# Fitting a minibinder to the helices of a MarR regulator

How does a protein grip a helical surface where small hydrophobic side chains lie among charged ones? It has to cover the nonpolar patches while leaving the charges either water or a partner. That was the problem posed by our target, a MarR family DNA-binding transcriptional regulator from Geodermatophilaceae.

The target sequence was: MSVEQQAAGVDGTTCPPSLVELLTLVSRRVARGVTAALAEDGATLDTYRVMRALASGPGRSMSELGAVLCLPPPTATRLVDGLVDAALAYRLPDPGDGRRVLVHLSPGGRLRLDRLEALVVAHESALAAELGAGRVGALVRALTDLV

The starting minibinder, 94 residues long, was: MSEEEVKKFKEKVIKIALELLKEEIKNIQPRKNLVSILFKNHVIVFVYSDQGYFALIFNLKKKKLIRIEKGKDLEALVKKHLKIVKELEEKASQ

Predicted starting complex, target first:
Amino acid sequence: MSVEQQAAGVDGTTCPPSLVELLTLVSRRVARGVTAALAEDGATLDTYRVMRALASGPGRSMSELGAVLCLPPPTATRLVDGLVDAALAYRLPDPGDGRRVLVHLSPGGRLRLDRLEALVVAHESALAAELGAGRVGALVRALTDLV
Amino acid sequence: MSEEEVKKFKEKVIKIALELLKEEIKNIQPRKNLVSILFKNHVIVFVYSDQGYFALIFNLKKKKLIRIEKGKDLEALVKKHLKIVKELEEKASQ
Repeated sequence: MSVEQQAAGVDGTTCPPSLVELLTLVSRRVARGVTAALAEDGATLDTYRVMRALASGPGRSMSELGAVLCLPPPTATRLVDGLVDAALAYRLPDPGDGRRVLVHLSPGGRLRLDRLEALVVAHESALAAELGAGRVGALVRALTDLV
Repeated sequence: MSEEEVKKFKEKVIKIALELLKEEIKNIQPRKNLVSILFKNHVIVFVYSDQGYFALIFNLKKKKLIRIEKGKDLEALVKKHLKIVKELEEKASQ
């Protein structure tokens, strides 16, 4: 069902969708497409999101990962455990606070992430071809301002 | 990877692409450690990674990965994949 059809049927009348309804629908569509692109290389969206978060800094605690990704702690732990088992990530005590354990992306994990980023870029190019690069750029800027 | 190595990678990909596909290139977009080149029906992405390079070709309409290949010789990898994508574009226009 298209976004227009879903929007027209949201409350059983011809009511234009609210901003929150639009963001929900667009987010689901974009996530579905990115998920399909990542699956071409055997990866999931959640795994990609964890790896990307780890690549952005010098390591993250499990609480930081959960917060950044909006994931329940058991889910975040399971995803990290999978990456560690695959040698794509590792855990190391924080030198500044021995009670903290930080998760790091391994060199193999960085290599894997480079492949996944290329797939996401390729998918975004398909979206830009459909909507126009200018519109996509404007949308990204507007959403960035709301974050 | 140093910022200088990444810069040289991007410059070399762009140079080769401009020499080989002048009239057919619509959009070359360098980003952090990759260069994407948009064609009518496909996009090709070249990536600089710690252990060498890789290239992928993605079909825009089908939203599917066509191929991905690693290589240590950037010029050879770029020339090979530009030739492949040109052939794919010719078939799609028929």

Every structure and outcome here was computed, and none was checked by experiment.

The binder began with its strands and loops laid against the target's helices. Each variant was made from the best design up to that point, which I'll call the baseline, and compared with it. All mutations were in the binder, and I'll say whenever a residue is the target's.

## 1. L38I/V45T/Y48E/L56G

For L38I/V45T/Y48E/L56G, binding was expected to fall sharply. Val45 had rested on target Ala118 and Ala122, and Leu56 on target Ala118 and Leu119, while Leu38 and Tyr48 were peripheral. The variant could not be placed reliably. A polar threonine and a glycine plausibly spoiled the hydrophobic patch, though no mutation was tested alone.

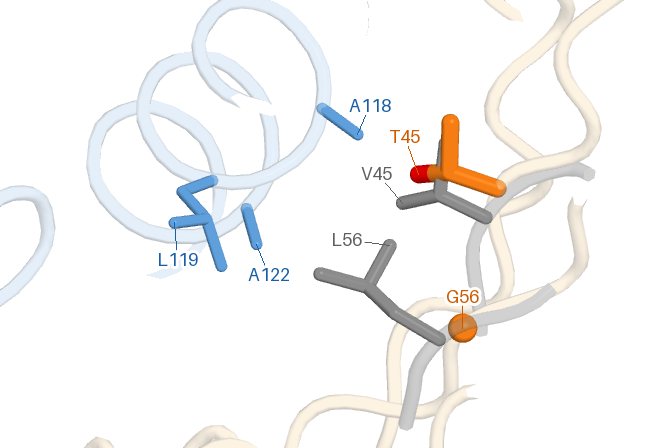
V45T/L56G beside target Ala118, Leu119 and Ala122, with old side chains gray, new ones orange and target residues blue. In every panel, a dashed line is a polar contact in that particular model; the description keeps to bonds found in a majority of the models.

## 2. V43L/K63W

In the baseline, V43L/K63W seemed strongly unfavorable to predicted binding. Val43 had fitted against target Ala122 and Ser125, and Lys63 had sat near the like charge of target Arg29. Removing that repulsion sounds helpful, yet no convincing complex emerged. Perhaps one or both larger side chains lacked room.

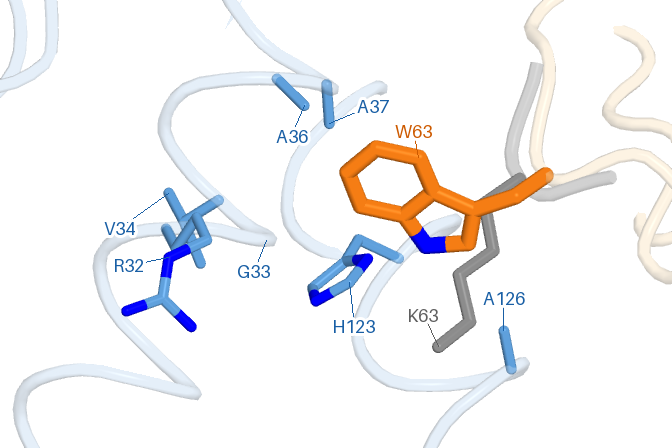
K63W, laid onto the earlier pose, near target Ala37, His123 and Ala126.

## 3. F54P/L65R

F54P/L65R was probably a much worse binder, by the prediction. Phe54 had covered target Asp114, Arg115 and Ala118; proline, a poor fit for strands, only grazed the aspartate. Arg65 traded leucine's packing on target Glu40 and Leu119 for a salt bridge to target Asp41, but approached the positive target Arg115. Lys64 also lost its bridge to target Glu40.

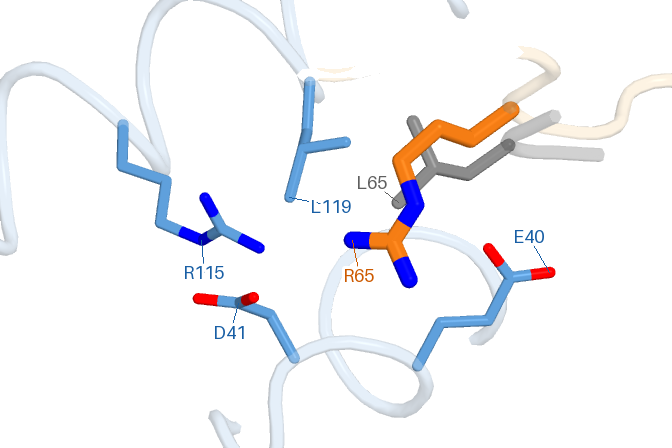
L65R among target Glu40, Asp41, Arg115 and Leu119.

## 4. S49A/Q51E

On S49A/Q51E, the computed call was much worse. Alanine could not keep serine's hydrogen bond to target Asp114, position 51 lost its light touch on target Leu111, and the bridge from Lys64 to target Glu40 disappeared. The lost polar links may explain the drop.

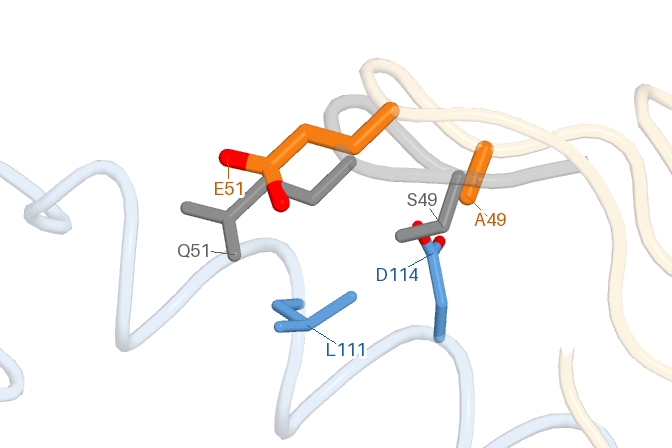
S49A/Q51E beside target Leu111 and Asp114.

## 5. F58Y/I66V

The modelled grip of F58Y/I66V tightened, and this became the baseline. Tyr58 kept phenylalanine's contacts with target Ala122 and His123, reached target Leu119, and hydrogen-bonded to the histidine. Leu65 gained a backbone hydrogen bond to target Glu40, although Arg31 lost its bridge to target Glu124. Position 66 made no lasting contact either way, so tyrosine seemed the likelier contributor, without being isolated.

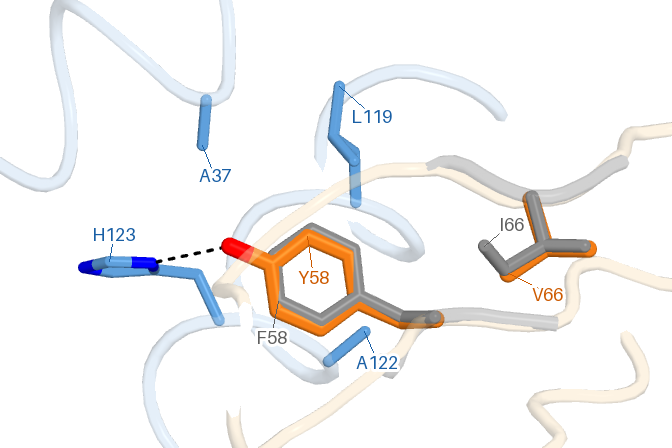
F58Y/I66V with target Ala37, Leu119, Ala122 and His123.

## 6. R31H/L34R/Y58I/K63R

With R31H/L34R/Y58I/K63R present, the hold was predicted to loosen greatly. Arg31 and Leu34 had lain against target Val121, and Tyr58 and Lys63 against target His123. No dependable arrangement remained. Losing tyrosine's ring and hydroxyl, or putting a charge in leucine's place, could each have been costly.

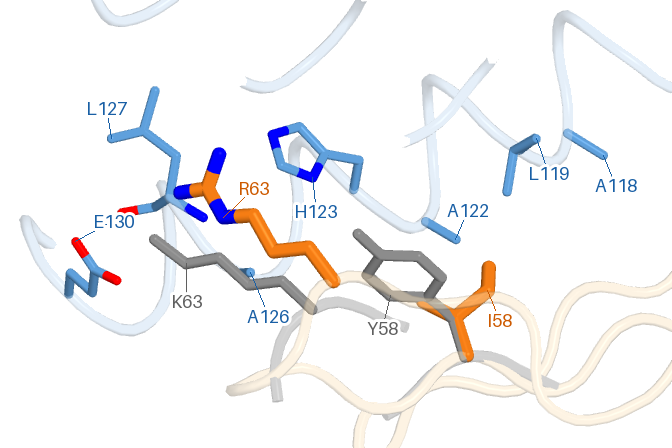
Y58I/K63R, laid onto the earlier pose, near target Leu119, His123 and Glu130.

## 7. L38I/V45A/K64R/I68W

For L38I/V45A/K64R/I68W, binding was expected to fall. Ile38 settled against target Ser125 and Trp68 kept contact with target Arg115. But Ala45 only brushed target Ala118, Arg64 met target Glu40 without a salt bridge, and Asn33 lost its hydrogen bond to target Asp114. Those losses apparently outweighed the new packing.

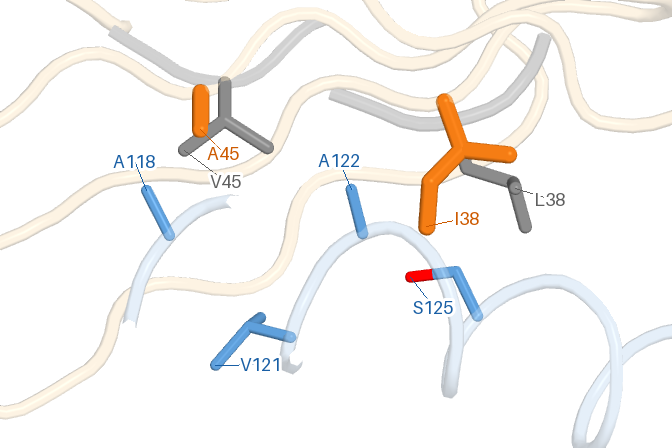
V45A/L38I against target Ala118, Val121, Ala122 and Ser125.

## 8. S36K/V43N/V45A/Y48W

S36K/V43N/V45A/Y48W appeared highly unfavorable to computed binding. The binder shifted to another pose, with Ala45 against target Pro95, Lys36 skimming that same region, and Asn43 and Trp48 making no stable contact. Replacing both valines that had covered target Ala122 may have removed an anchor for the original placement.

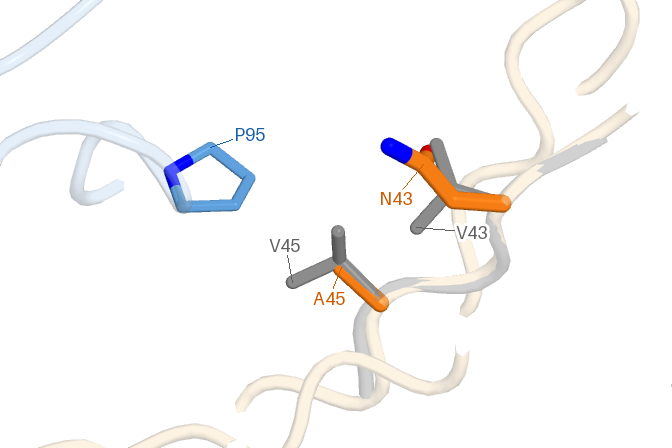
V45A/V43N near target Pro95, with the old binder laid onto the new pose.

## 9. V47A/S49T

V47A/S49T was predicted to be a roughly neutral change, and was not kept. Ala47 gave up faint contacts, while Thr49 leaned on target Asp114 without serine's hydrogen bond. Gln51 gained packing against target Leu111, which may have helped compensate.

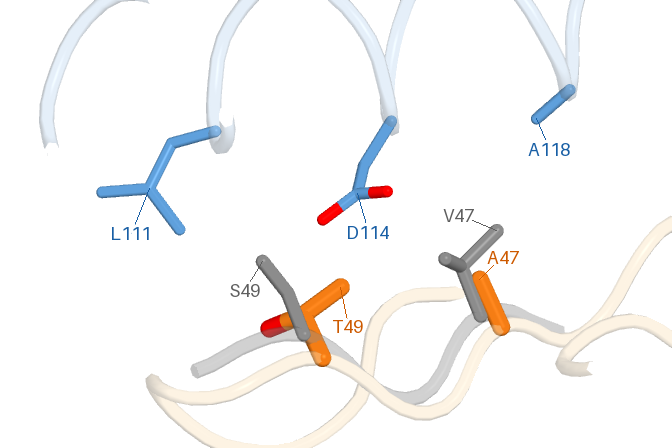
S49T/V47A beside target Leu111, Asp114 and Ala118.

## 10. Y48K/F54I

On Y48K/F54I, the computed call was better, and both mutations were carried forward. Ile54 stayed against target Asp114 and Arg115 but let go of target Ala118. Lys48 just reached target Asp114, perhaps offering a mild attraction. Ser49 now packed against that aspartate, and Lys70 against target Leu111, suggesting a closer fit at this end.

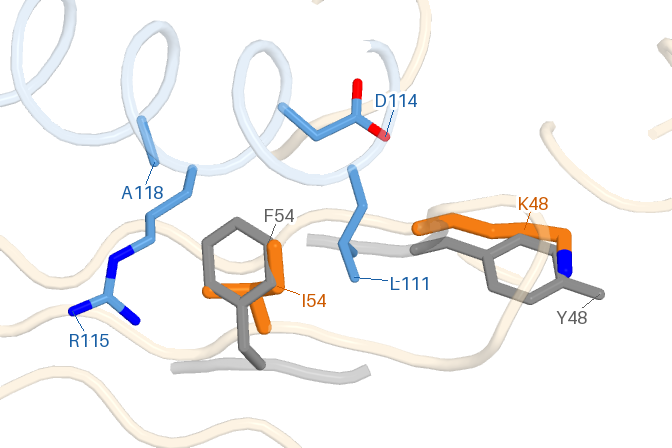
F54I/Y48K with target Leu111, Asp114, Arg115 and Ala118.

## 11. I54K/L56V

The predicted grip of I54K/L56V loosened drastically, leaving no trustworthy pose. Ile54 had lain against target Asp114 and Arg115, where lysine might have been repelled by the arginine. Valine, being shorter than Leu56, might also have failed to span target Ala118 and Leu119.

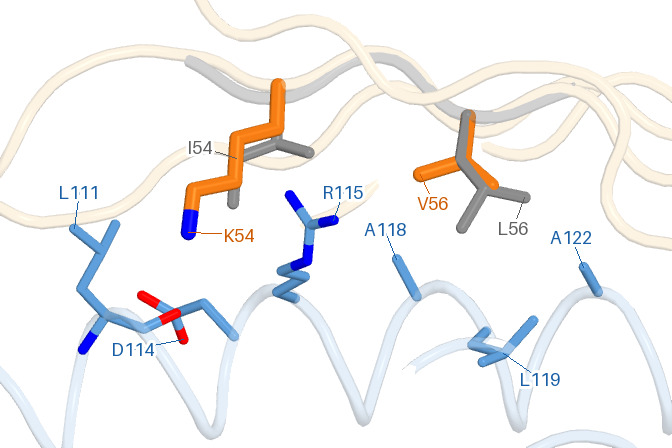
I54K/L56V, laid onto the earlier pose, near target Asp114, Arg115, Ala118 and Leu119.

## 12. K8E/S36A/L38I/K70F

With K8E/S36A/L38I/K70F in place, the hold was expected to tighten, giving a new baseline. Phe70 took over lysine's contact with target Leu111, and Ser49 regained a hydrogen bond to target Asp114. Position 8 stayed out of contact, and positions 36 and 38 remained marginal. An aromatic ring plausibly suited leucine better than lysine had, but the gain belonged to the whole set.

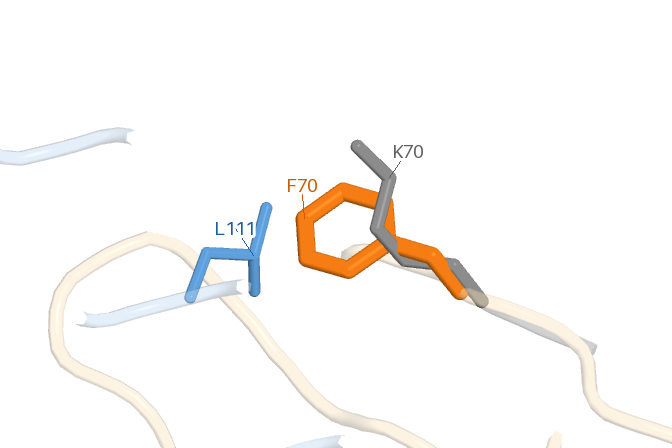
K70F beside target Leu111.

## 13. I54T/Y58E

For I54T/Y58E, binding was expected to fall steeply. Ile54 had covered target Leu111, Asp114 and Arg115, and Tyr58 had covered target Leu119, Ala122 and His123. The variant found no credible placement. Both replacements offered less nonpolar surface, and burying glutamate would have meant stripping water from a charge.

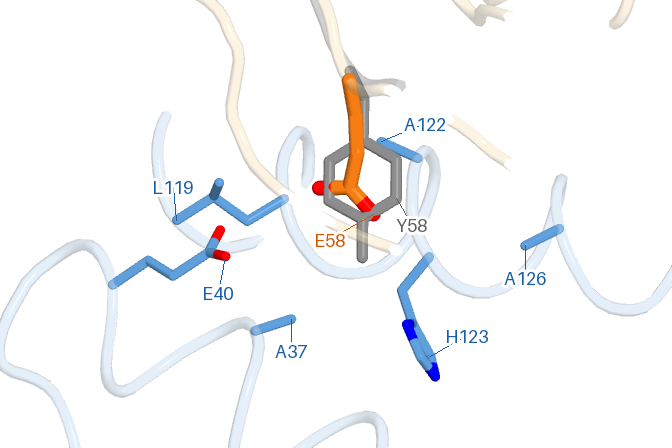
Y58E with target Glu40, Leu119, Ala122 and His123.

## 14. Q51E/L65I

Q51E/L65I seemed inconsequential for predicted binding, so the baseline stood. Ile65 preserved leucine's contacts with target Glu40 and Leu119. Glu51 lost glutamine's hydrogen bond to the backbone of target Pro107 and its packing on target Leu111, while Arg31 left target Val121 and Glu124. The contacts don't explain why this cost so little.

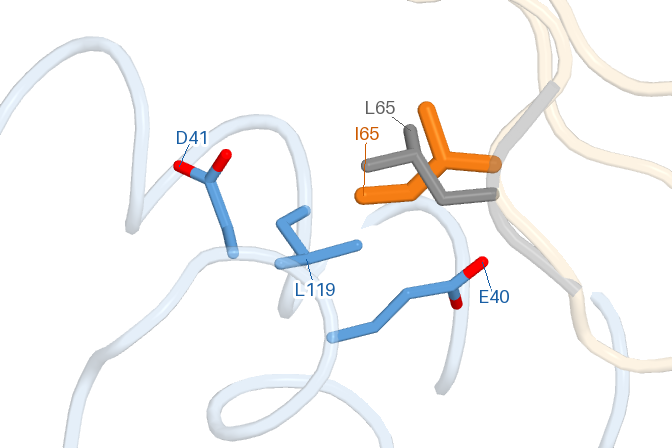
L65I beside target Glu40, Asp41 and Leu119.

## 15. R31Q/V45A/I54R/I68V

R31Q/V45A/I54R/I68V was, as modelled, probably a far worse binder, with no well-defined complex. Glutamine could not reproduce Arg31's salt bridge to target Glu124, and alanine offered less to target Ala118 and Ala122. Ile54 and Ile68 had both contacted target Arg115, so a like charge and a shorter side chain may have added to the damage.

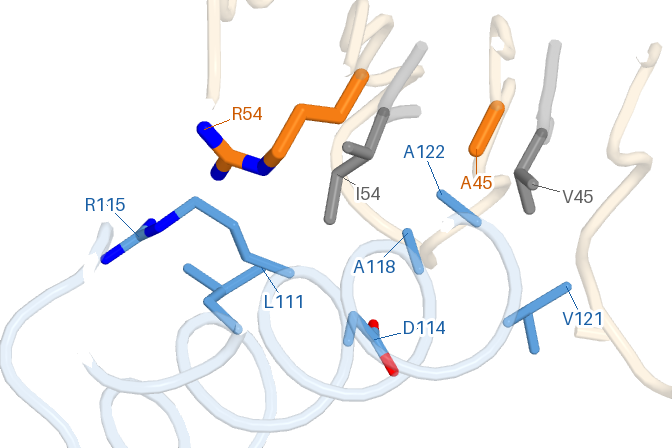
I54R/V45A with target Asp114, Arg115, Ala118 and Ala122.

## 16. K48R/L65I

On K48R/L65I, the computed call was no real difference, and neither mutation was kept. Arg48 brushed target Asp114 as lysine had. Ile65 again retained the packing and the backbone hydrogen bond to target Glu40, as one might expect of a swap that conserved size and chemistry.

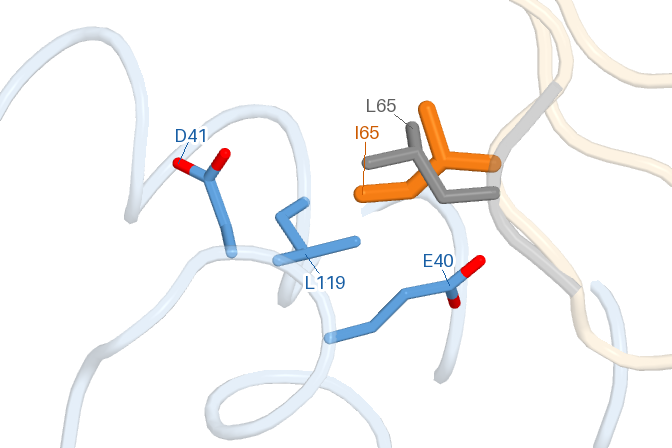
L65I with target Glu40, Asp41 and Leu119.

## 17. L34V/I38V/K63R/K64V

The modelled grip of L34V/I38V/K63R/K64V loosened. Val34 and Val38 kept their predecessors' contacts, and Arg63 maintained the salt bridge that Lys63 had by now formed with target Glu130. Val64, however, could not bridge to target Glu40, a plausible source of the loss. Arg31 also slipped off target Val121, which Val45 picked up.

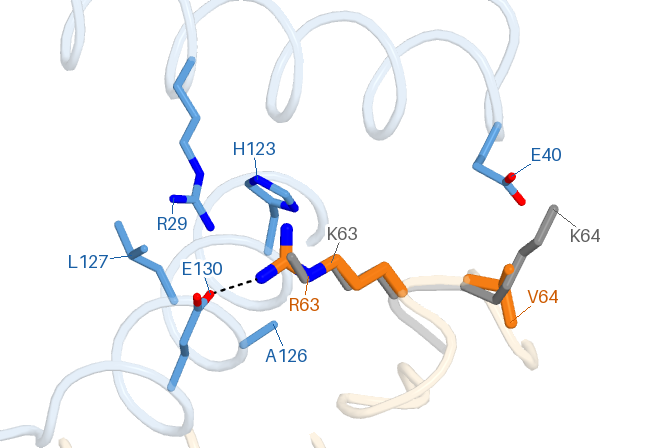
K63R/K64V near target Arg29, Glu40, His123 and Glu130.

## 18. V43F/L65V

With V43F/L65V present, the hold was predicted to loosen severely, and the binder's position became uncertain. Phenylalanine may have been too bulky for Val43's seat on target Ala122 and Ser125, while valine may have fallen short of Leu65's reach to target Glu40 and Leu119.

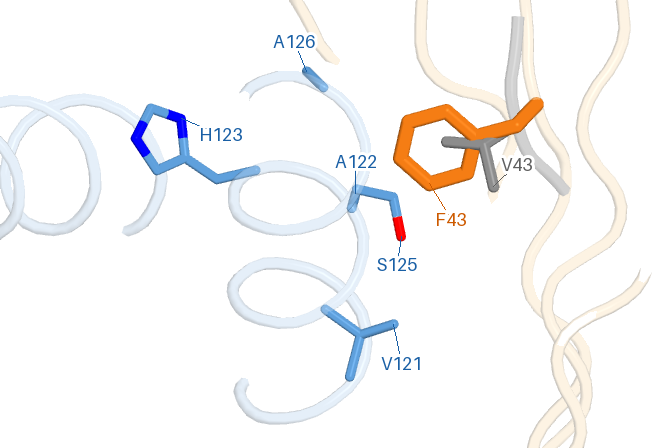
V43F with target Val121, Ala122, Ser125 and Ala126.

## What this target wants from a binder

The best design was variant 12, carrying K8E/S36A/L38I/Y48K/F54I/F58Y/I66V/K70F. It was predicted to bind far better than the start, through a confidently modelled interface.

Its sequence was: MSEEEVKEFKEKVIKIALELLKEEIKNIQPRKNLVAIIFKNHVIVFVKSDQGYIALIYNLKKKKLVRIEFGKDLEALVKKHLKIVKELEEKASQ

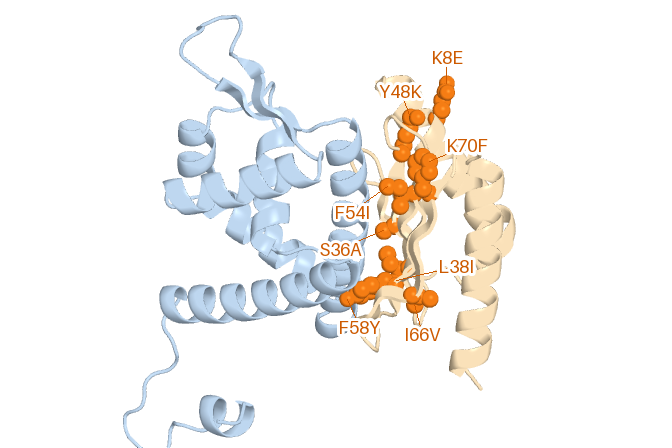
The final complex, with the target pale blue, the binder pale orange and side chains that differ from the start as orange spheres.

The predictions favored a closely sized hydrophobic face: Val43, Val45 and Leu56 over target Ala118, Leu119 and Ala122, with leucine or isoleucine at binder position 65. They favored designs with Tyr58, whose ring packed while it hydrogen-bonded to target His123, and with nonpolar Ile54, Ile68 and Phe70 around target Leu111 and Arg115.

Around that face, the favored design supplied polar partners: Ser49 for target Asp114, and Arg31, Lys63 and Lys64 for target Glu124, Glu130 and Glu40, respectively. Every variant seen to lose the Lys64 bridge fared worse, whereas the polar links of Arg31, Ser49 and Gln51 were sometimes dispensable.

Because mutations came in groups, the warnings remain inferences. The predictions went against enlarging Val43, shrinking Val45 or Leu56, making either valine polar, putting proline or a polar or charged residue at position 54, and removing the aromatic ring at position 58.